Scientist: The target is the tail terminator from Caudoviricetes: MIDANTLCFPNNVVDFLAIALEGIDPDSRIKKRPIADTDDTQTIAVFPVAWSPNNDSMEMQGRRNEPTLQRYVIMAQSFIADMDEERGIRAHSLLAARVRHTLYRGEAVALNLPTLKVTFEDTAGSVEERVARWGITGQDYMNNQVPSTGKNLFLSTTEIFVETEFV

The starting nanobody, numbered sequentially along its chain, is: QVQLVESGGGLVQAGGSLRLSCAASGFTGIVWRMEWYRQAPGKEREGVAYISVNGHGTRYADSVKGRFTISRDNAKNTVYLQMNSLKPEDTAVYYCNVEADTSDGDNEEYWGQGTQVTVSA

The predicted pose of the binder on its target:
């Protein structure tokens, strides 16, 4: 259930993706923040990282009455810590694959992400921000080892963009 | 305030059935996964069943697989455990556990008080 007081892009996208990803692996916890140094359990994290105007838009004083595109970048991280390097790599590769397949090939995401919208009310009436297009930029892996314990940290980051328009 | 209220426990003959419920109230954000745990006298608490927020992900302990079914109703923020073919070994206090958003933006675990299930031979 989304809190109406936090309903906005990108928060709605984050909540949507977190819900879609939560069920893919019962061993994974869901966080809506970046993986922290103190995390030591299997985790999927979803959070926004950037906003920009995505347009070759008008730079003029006073805005034209044309749609302005907004680009949001959201990250989905998958994280496993394991003392056994081979076991950790294999478990993490499977988790990362489930994440990217859910995001890229998942019918629930493909059908429903484009329907996300937010309506803003003001004294001039209502304005709607809605998804115009979206995609996955890629998935990167980063592996580290904690020198003091020998624990292996396996992290992947899947980058998602969502472009919106006002109507 | 945040509350988890279990119900549906009781005494039942071996081979019988019970349905446990846990109603979650007072949460201001998303209630994520919901789980059932159990603890028999003198034993450690163990996981019994898990269900994801959208209801599609489930997992069961091997000892209950095929006999217990977890489900949830998100309109009521309630998780259920249908327990069939009960055995004396299923005797325990059953706890619900939920992970849910807090006002601080991070999510946390919450535990119910437990409901006793007793299966007589």
């Amino acid at each position: 259930m989304i809190d109406a007081n936090t309903l906005c892009f990108p928060n709605n996208v984050v909540d949507f993706l977190a819900i879609a990803l939560e069920g893919i692996d019962p061993d994974s916890r869901i966080k809506k923040r970046p993986i922290a140094d103190t995390d030591d359990t299997q985790t999927i994290a979803v959070f926004p990282v950037a906003w920009s105007p995505n347009n070759d838009s008008m730079e003029m004083q006073g805005r034209r009455n044309e749609p302005t595109l907004q680009r949001y970048v959201i990250m989905a991280q998958s994280f496993i810590a394991d003392m056994d390097e081979e076991r950790g790599i294999r478990a993490h590769s499977l988790l990362a694959a489930r994440v990217r397949h859910t995001l890229y090939r998942g019918e629930a995401v493909a059908l429903n992400l484009p329907t996300l919208k937010v309506t803003f009310e003001d004294t001039a009436g209502s304005v709607e921000e809605r998804v115009a297009r979206w995609g996955i930029t890629g998935q990167d892996y980063m592996n580290n080892q904690v020198p003091s314990t020998g624990k292996n940290l396996f992290l992947s980051t899947t980058e998602i963009f969502v472009e919106t328009e006002f109507v | 305030q945040v509350q988890l209220v279990e119900s549906g426990g009781g005494l039942v003959q071996a081979g019988g059935s019970l349905r446990l419920s846990c109603a979650a109230s007072g949460f201001t954000g998303i209630v994520w996964r919901m789980e059932w745990y159990r603890q028999a006298p003198g034993k450690e608490r163990e996981g019994v069943a898990y269900i994801s927020v959208n209801g599609h992900g489930t997992r069961y302990a091997d000892s209950v697989k095929g006999r217990f079914t977890i489900s949830r109703d998100n309109a009521k923020n309630t998780v259920y455990l249908q327990m069939n073919s009960l055995k004396p070994e299923d005797t325990a206090v059953y706890y619900c556990n939920v992970e849910a958003d807090t006002s601080d933006g991070d999510n946390e675990e919450y535990w119910g008080q437990g409901t006793q299930v007793t299966v007589s031979a």

Colleague: All the structures and outcomes we discuss are model predictions, not laboratory measurements.

Scientist: The binder's Y50, in CDR2, rests against target P26 and hydrogen-bonds to the backbone of target E22. Its D101, in CDR3, forms a salt bridge with target K32. What's the likely effect of Y50H with D101S?

Colleague: Likely no real change in predicted binding, so the starting sequence remains the working design. H50 still meets P26, while S101 only grazes K32. Binder G105 gains a backbone hydrogen bond with target K32, but binder W32 loses contact with that lysine, and binder R33 loses its hydrogen bonds to target E22 and S28. Gains and losses may offset each other.

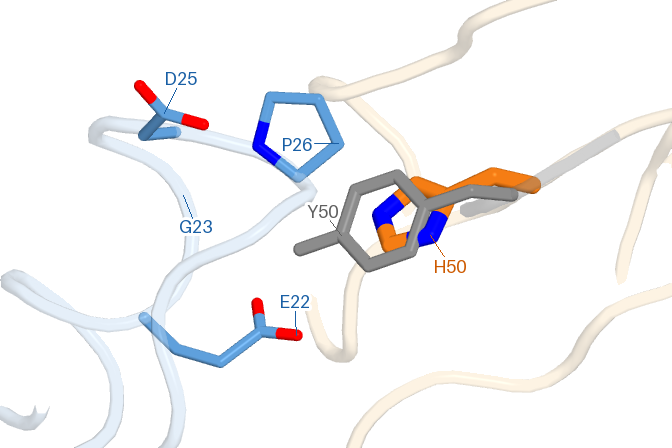
Y50H beside target E22, G23, D25 and P26, with the old side chain gray, the new one orange and target residues blue. These views use one predicted model apiece and draw its polar contacts as dashes; the text goes by what most predictions agree on, which may be fewer bonds.

Scientist: Binder N54, in CDR2, just brushes I19 on a target helix. What's the verdict on N54V?

Colleague: Unfavourable, with much weaker predicted binding. The variant has no reliable placement on the target, so its contacts are unknown. Valine branches close to the backbone and lacks asparagine's hydrogen-bonding amide, and either difference could matter.

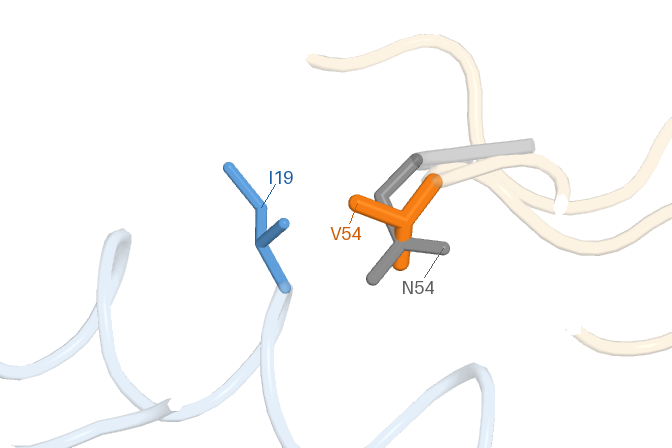
N54V beside target I19.

Scientist: The binder's I30, in CDR1, lies against D15 on the target helix. Does I30L represent an improvement in binding?

Colleague: No, a predicted regression, and the binding arrangement becomes uncertain. Leucine has the same size and a similar hydrophobic character, which suggests that the side chain's shape matters here.

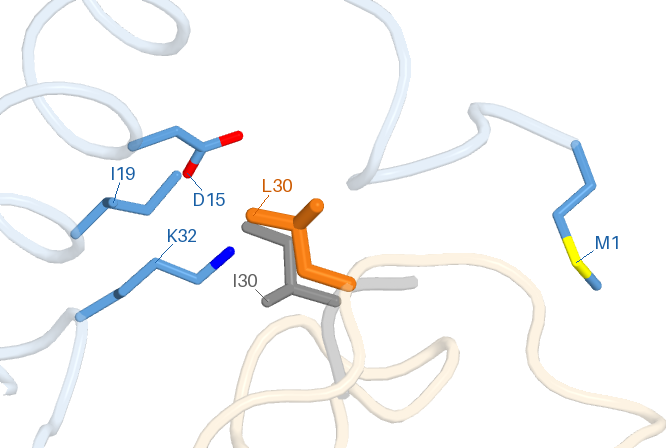
Binder I30L with target M1, D15, I19 and K32.

Scientist: Binder D106, in CDR3, forms salt bridges with target K31 and R33. I need a binder at least as good as the working design. Does D106Q clear that bar?

Colleague: No, it is predicted to fall far short, and no convincing complex emerges. Glutamine is longer and neutral, so it probably cannot stand in for an acid that pairs with both basic side chains.

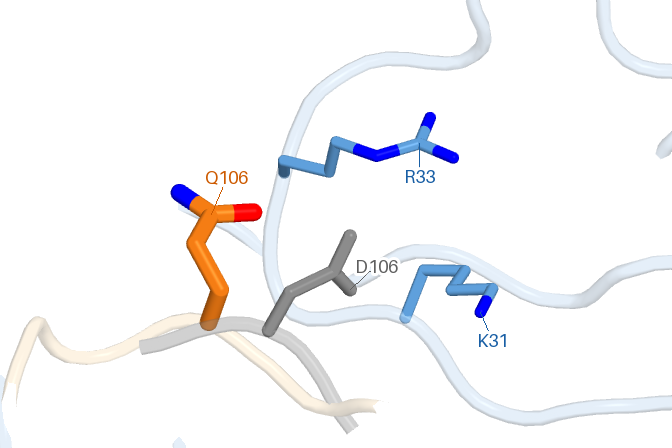
D106Q beside target K31 and R33.

Scientist: Should I30G with D101N be considered a gain-of-binding variant? The original binder residues touch target D15 and pair with target K32, respectively.

Colleague: No, it shows a large computed loss, with no dependable structure of the complex. Glycine removes the packing side chain and asparagine removes the charge. Either could hurt, and this variant cannot separate them.

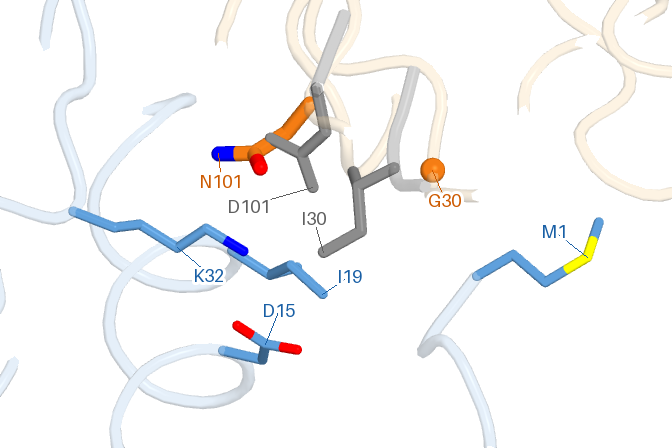
Binder I30G and D101N laid onto the earlier design's pose, with target M1, D15, I19 and K32.

Scientist: Binder V53, in CDR2, nestles against target I19 and E22, and its backbone hydrogen-bonds to that glutamate. Does V53R hold on to the target more tightly?

Colleague: Seemingly not; its modelled grip loosens greatly, and it finds no clear position. Although arginine could in principle pair with E22, a long, charged side chain probably fits poorly where compact valine meets hydrophobic I19.

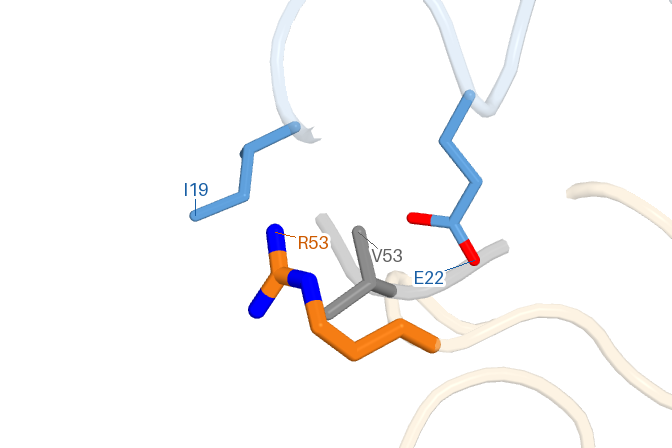
V53R beside target I19 and E22.

Scientist: Binder T28, in CDR1, hardly reaches target D3, while binder Y50 contacts target P26 and the E22 backbone. What's the likely effect of T28S with Y50E?

Colleague: A large predicted loss in binding, with the interface left unresolved. I suspect Y50E, which replaces a ring with a negative charge near target E22 and D25, but neither mutation appears alone.

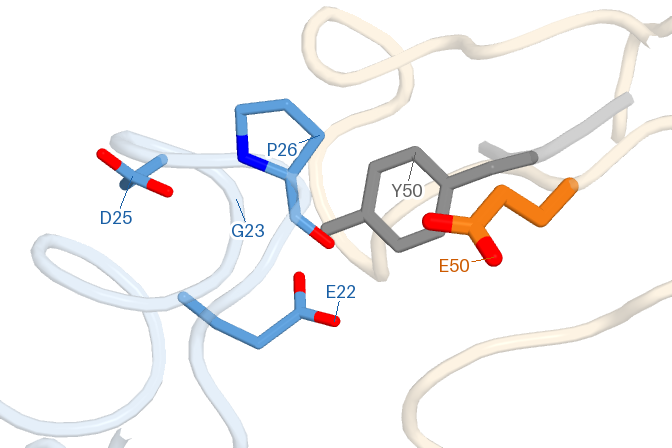
Y50E with target E22, G23, D25 and P26.

Scientist: Back to binder D106, the partner of target K31 and R33. What's the verdict on D106W?

Colleague: Strongly unfavourable for predicted binding, and there is no trustworthy arrangement to inspect. Tryptophan can stack against basic side chains, yet it fares badly, as glutamine does. Together they suggest that this spot needs aspartate's charge, its small size, or both.

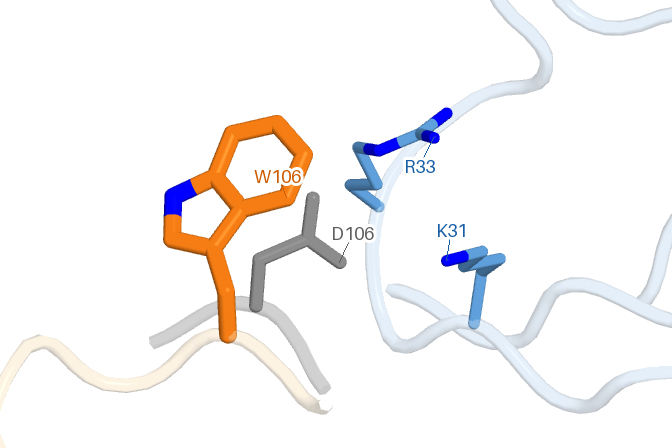
D106W laid onto the earlier design's pose, with target K31 and R33.

Scientist: And binder N54, with its faint contact to target I19? Is N54Y an improvement?

Colleague: No, a severe regression in the prediction, without a settled binding mode. Small valine and large tyrosine both do poorly, so bulk alone is an unlikely cause. Asparagine may support the CDR2 turn through its amide or its tolerance of unusual backbone angles.

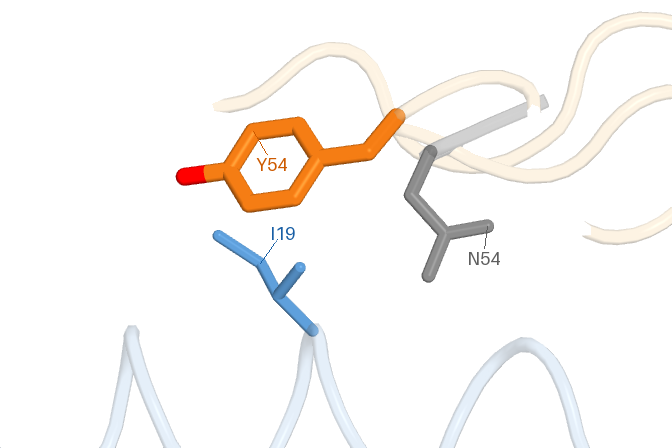
N54Y beside target I19.

Scientist: Binder Y50 has its ring on target P26 and a hydrogen bond to the target's E22 backbone. Is Y50F at least as good as the working design?

Colleague: Yes, it is predicted to surpass it, and becomes the new working design. F50 keeps the P26 contact and gives up the hydrogen bond, while binder N54 gains one to the backbone of target I19. A ring against proline seems to matter more than the hydroxyl. That also fits the tolerated histidine variant and the poor glutamate variant, though each carries a second mutation.

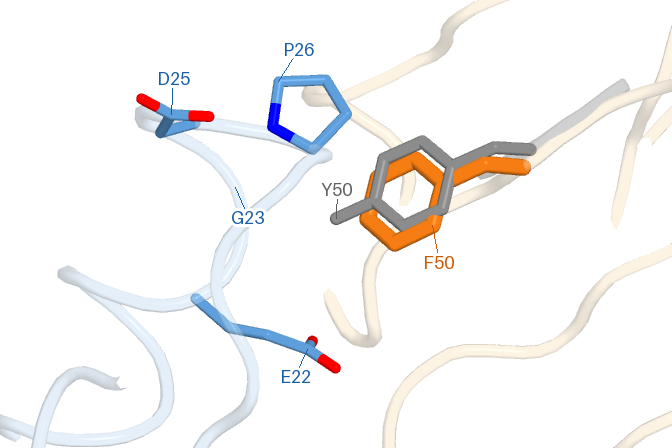
Y50F with target E22, G23, D25 and P26.

Scientist: Binder E109, in CDR3, makes a salt bridge with R29 on a target strand. Should E109D be considered a gain-of-binding variant?

Colleague: No, it is expected to lose binding, so E109 stays. D109 still forms the salt bridge, so the contacts don't explain the loss. Perhaps the shorter side chain reaches R29 less comfortably.

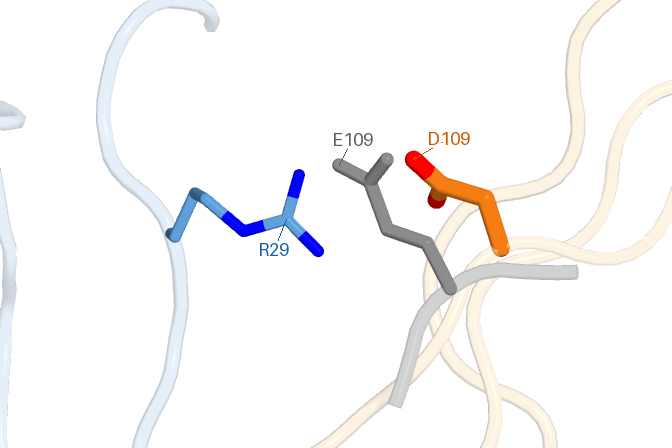
E109D beside target R29.

Scientist: Binder S52, in CDR2, sits against target E22, and binder D101 pairs with target K32. Does the variant with S52D and D101N hold on more tightly?

Colleague: Seemingly not; its predicted grip is far looser, and where it sits is unclear. One mutation puts an acid beside an acid, and the other neutralises a salt bridge partner. Both are plausible causes.

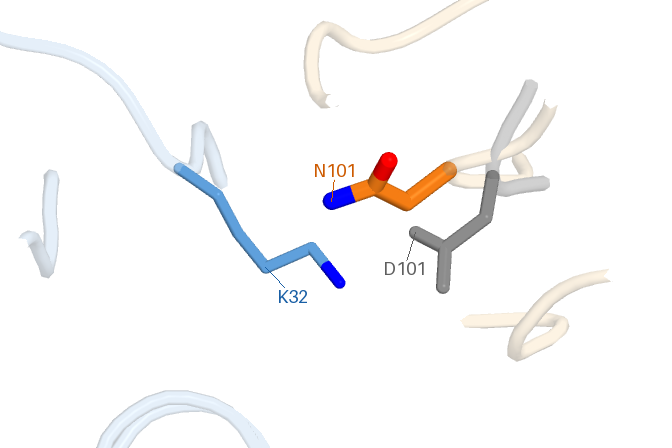
D101N laid onto the earlier design's pose, with target K32.

Scientist: What's the likely effect of S52D alone, replacing only the serine that touches target E22?

Colleague: Likely a large loss in computed binding, again without a credible complex. S52D is therefore damaging enough by itself, probably through repulsion from E22 or crowding. The effect of D101N alone remains unknown.

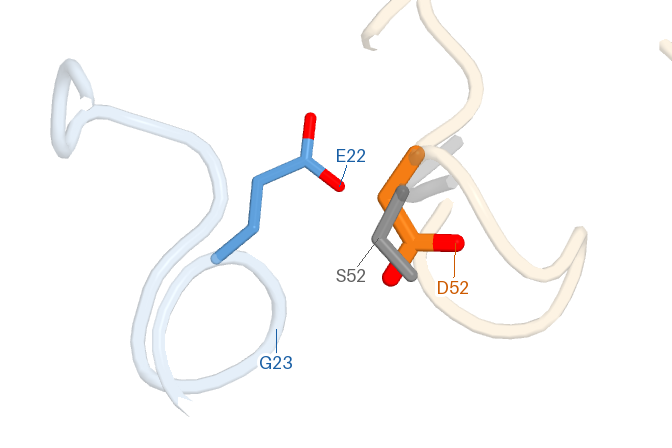
S52D beside target E22 and G23.

Scientist: In CDR3, binder E99 forms a salt bridge with target R29, while binder S103 has no lasting target contact. What's the verdict on E99N with S103P?

Colleague: Favourable: predicted binding improves, and both join Y50F in the working design. Neither N99 nor P103 touches the target consistently, so the contacts offer no explanation. Proline may stiffen the loop, and binder E109 may be partner enough for R29, but neither mutation can take the credit alone.

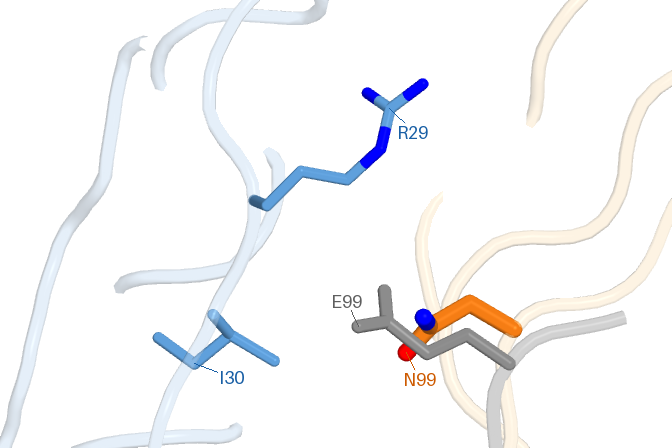
E99N beside target R29 and I30.

Scientist: Binder D101 still pairs with target K32. Does D101E represent an improvement in binding?

Colleague: Yes, a predicted improvement, and it is kept. E101 retains the salt bridge and also lies against K32. Binder G105 gains a backbone hydrogen bond with that lysine, and binder R33 now leans on target P26. Meanwhile, binder W32 loses its K32 contact and binder N107 its hydrogen bond to target K31. The extra reach may let CDR3 settle better around K32, although the neutral variant containing D101S suggests that the salt bridge is not indispensable.

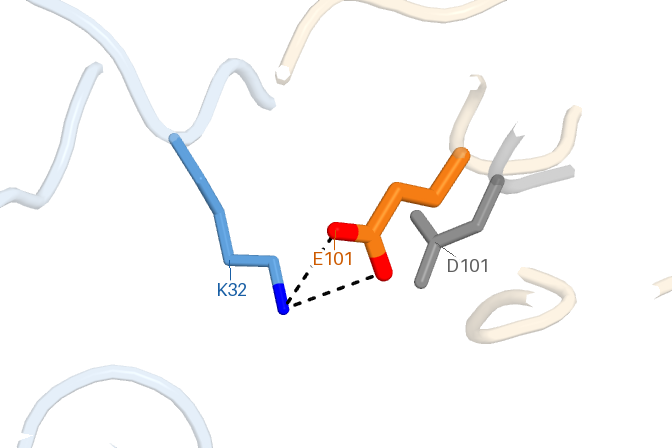
D101E beside target K32.

Scientist: Which design comes out best overall?

Colleague: The one carrying Y50F, E99N, D101E and S103P. It is predicted to bind far better than the start, with moderate confidence in its modelled interface. Its sequence is: QVQLVESGGGLVQAGGSLRLSCAASGFTGIVWRMEWYRQAPGKEREGVAFISVNGHGTRYADSVKGRFTISRDNAKNTVYLQMNSLKPEDTAVYYCNVNAETPDGDNEEYWGQGTQVTVSA

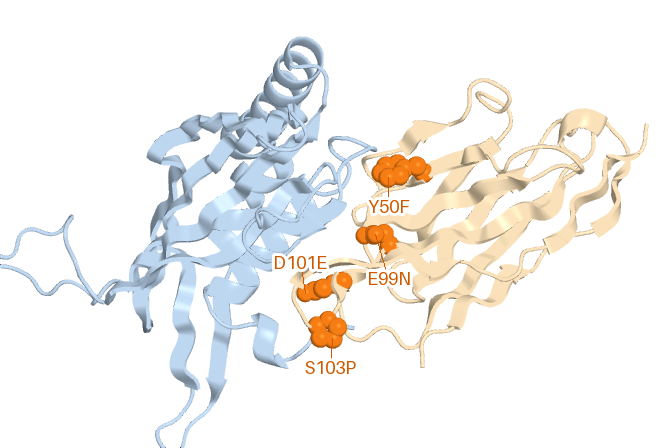
The whole final complex, with the target pale blue, the binder pale orange and the side chains that differ from the start as orange spheres.

Scientist: So what does this target want from a binder?

Colleague: The predictions favour acidic CDR3 side chains facing the target's basic stretch: D106 for target K31 and R33, E101 for target K32, and E109 for target R29. Length counts too, since glutamate beats aspartate at both 101 and 109. Binder G105 and N107 add hydrogen bonds to that stretch's backbone, while the acid at 99 appears dispensable, at least alongside P103.

Across the target helix and the following loop, they favour close packing by uncharged side chains. Binder W32 covers target A18, I19, E22 and I30, and F50 sets its ring against target G23 and P26. Small S52 and compact V53 meet target E22, and N54 bonds to the target's I19 backbone. Binder R33 also hydrogen-bonds along this loop, though neither it nor W32 is varied here.

They argue against an acid at binder position 52 and probably at 50, arginine at 53, valine or tyrosine at 54, leucine at 30, and larger, neutral replacements for D106.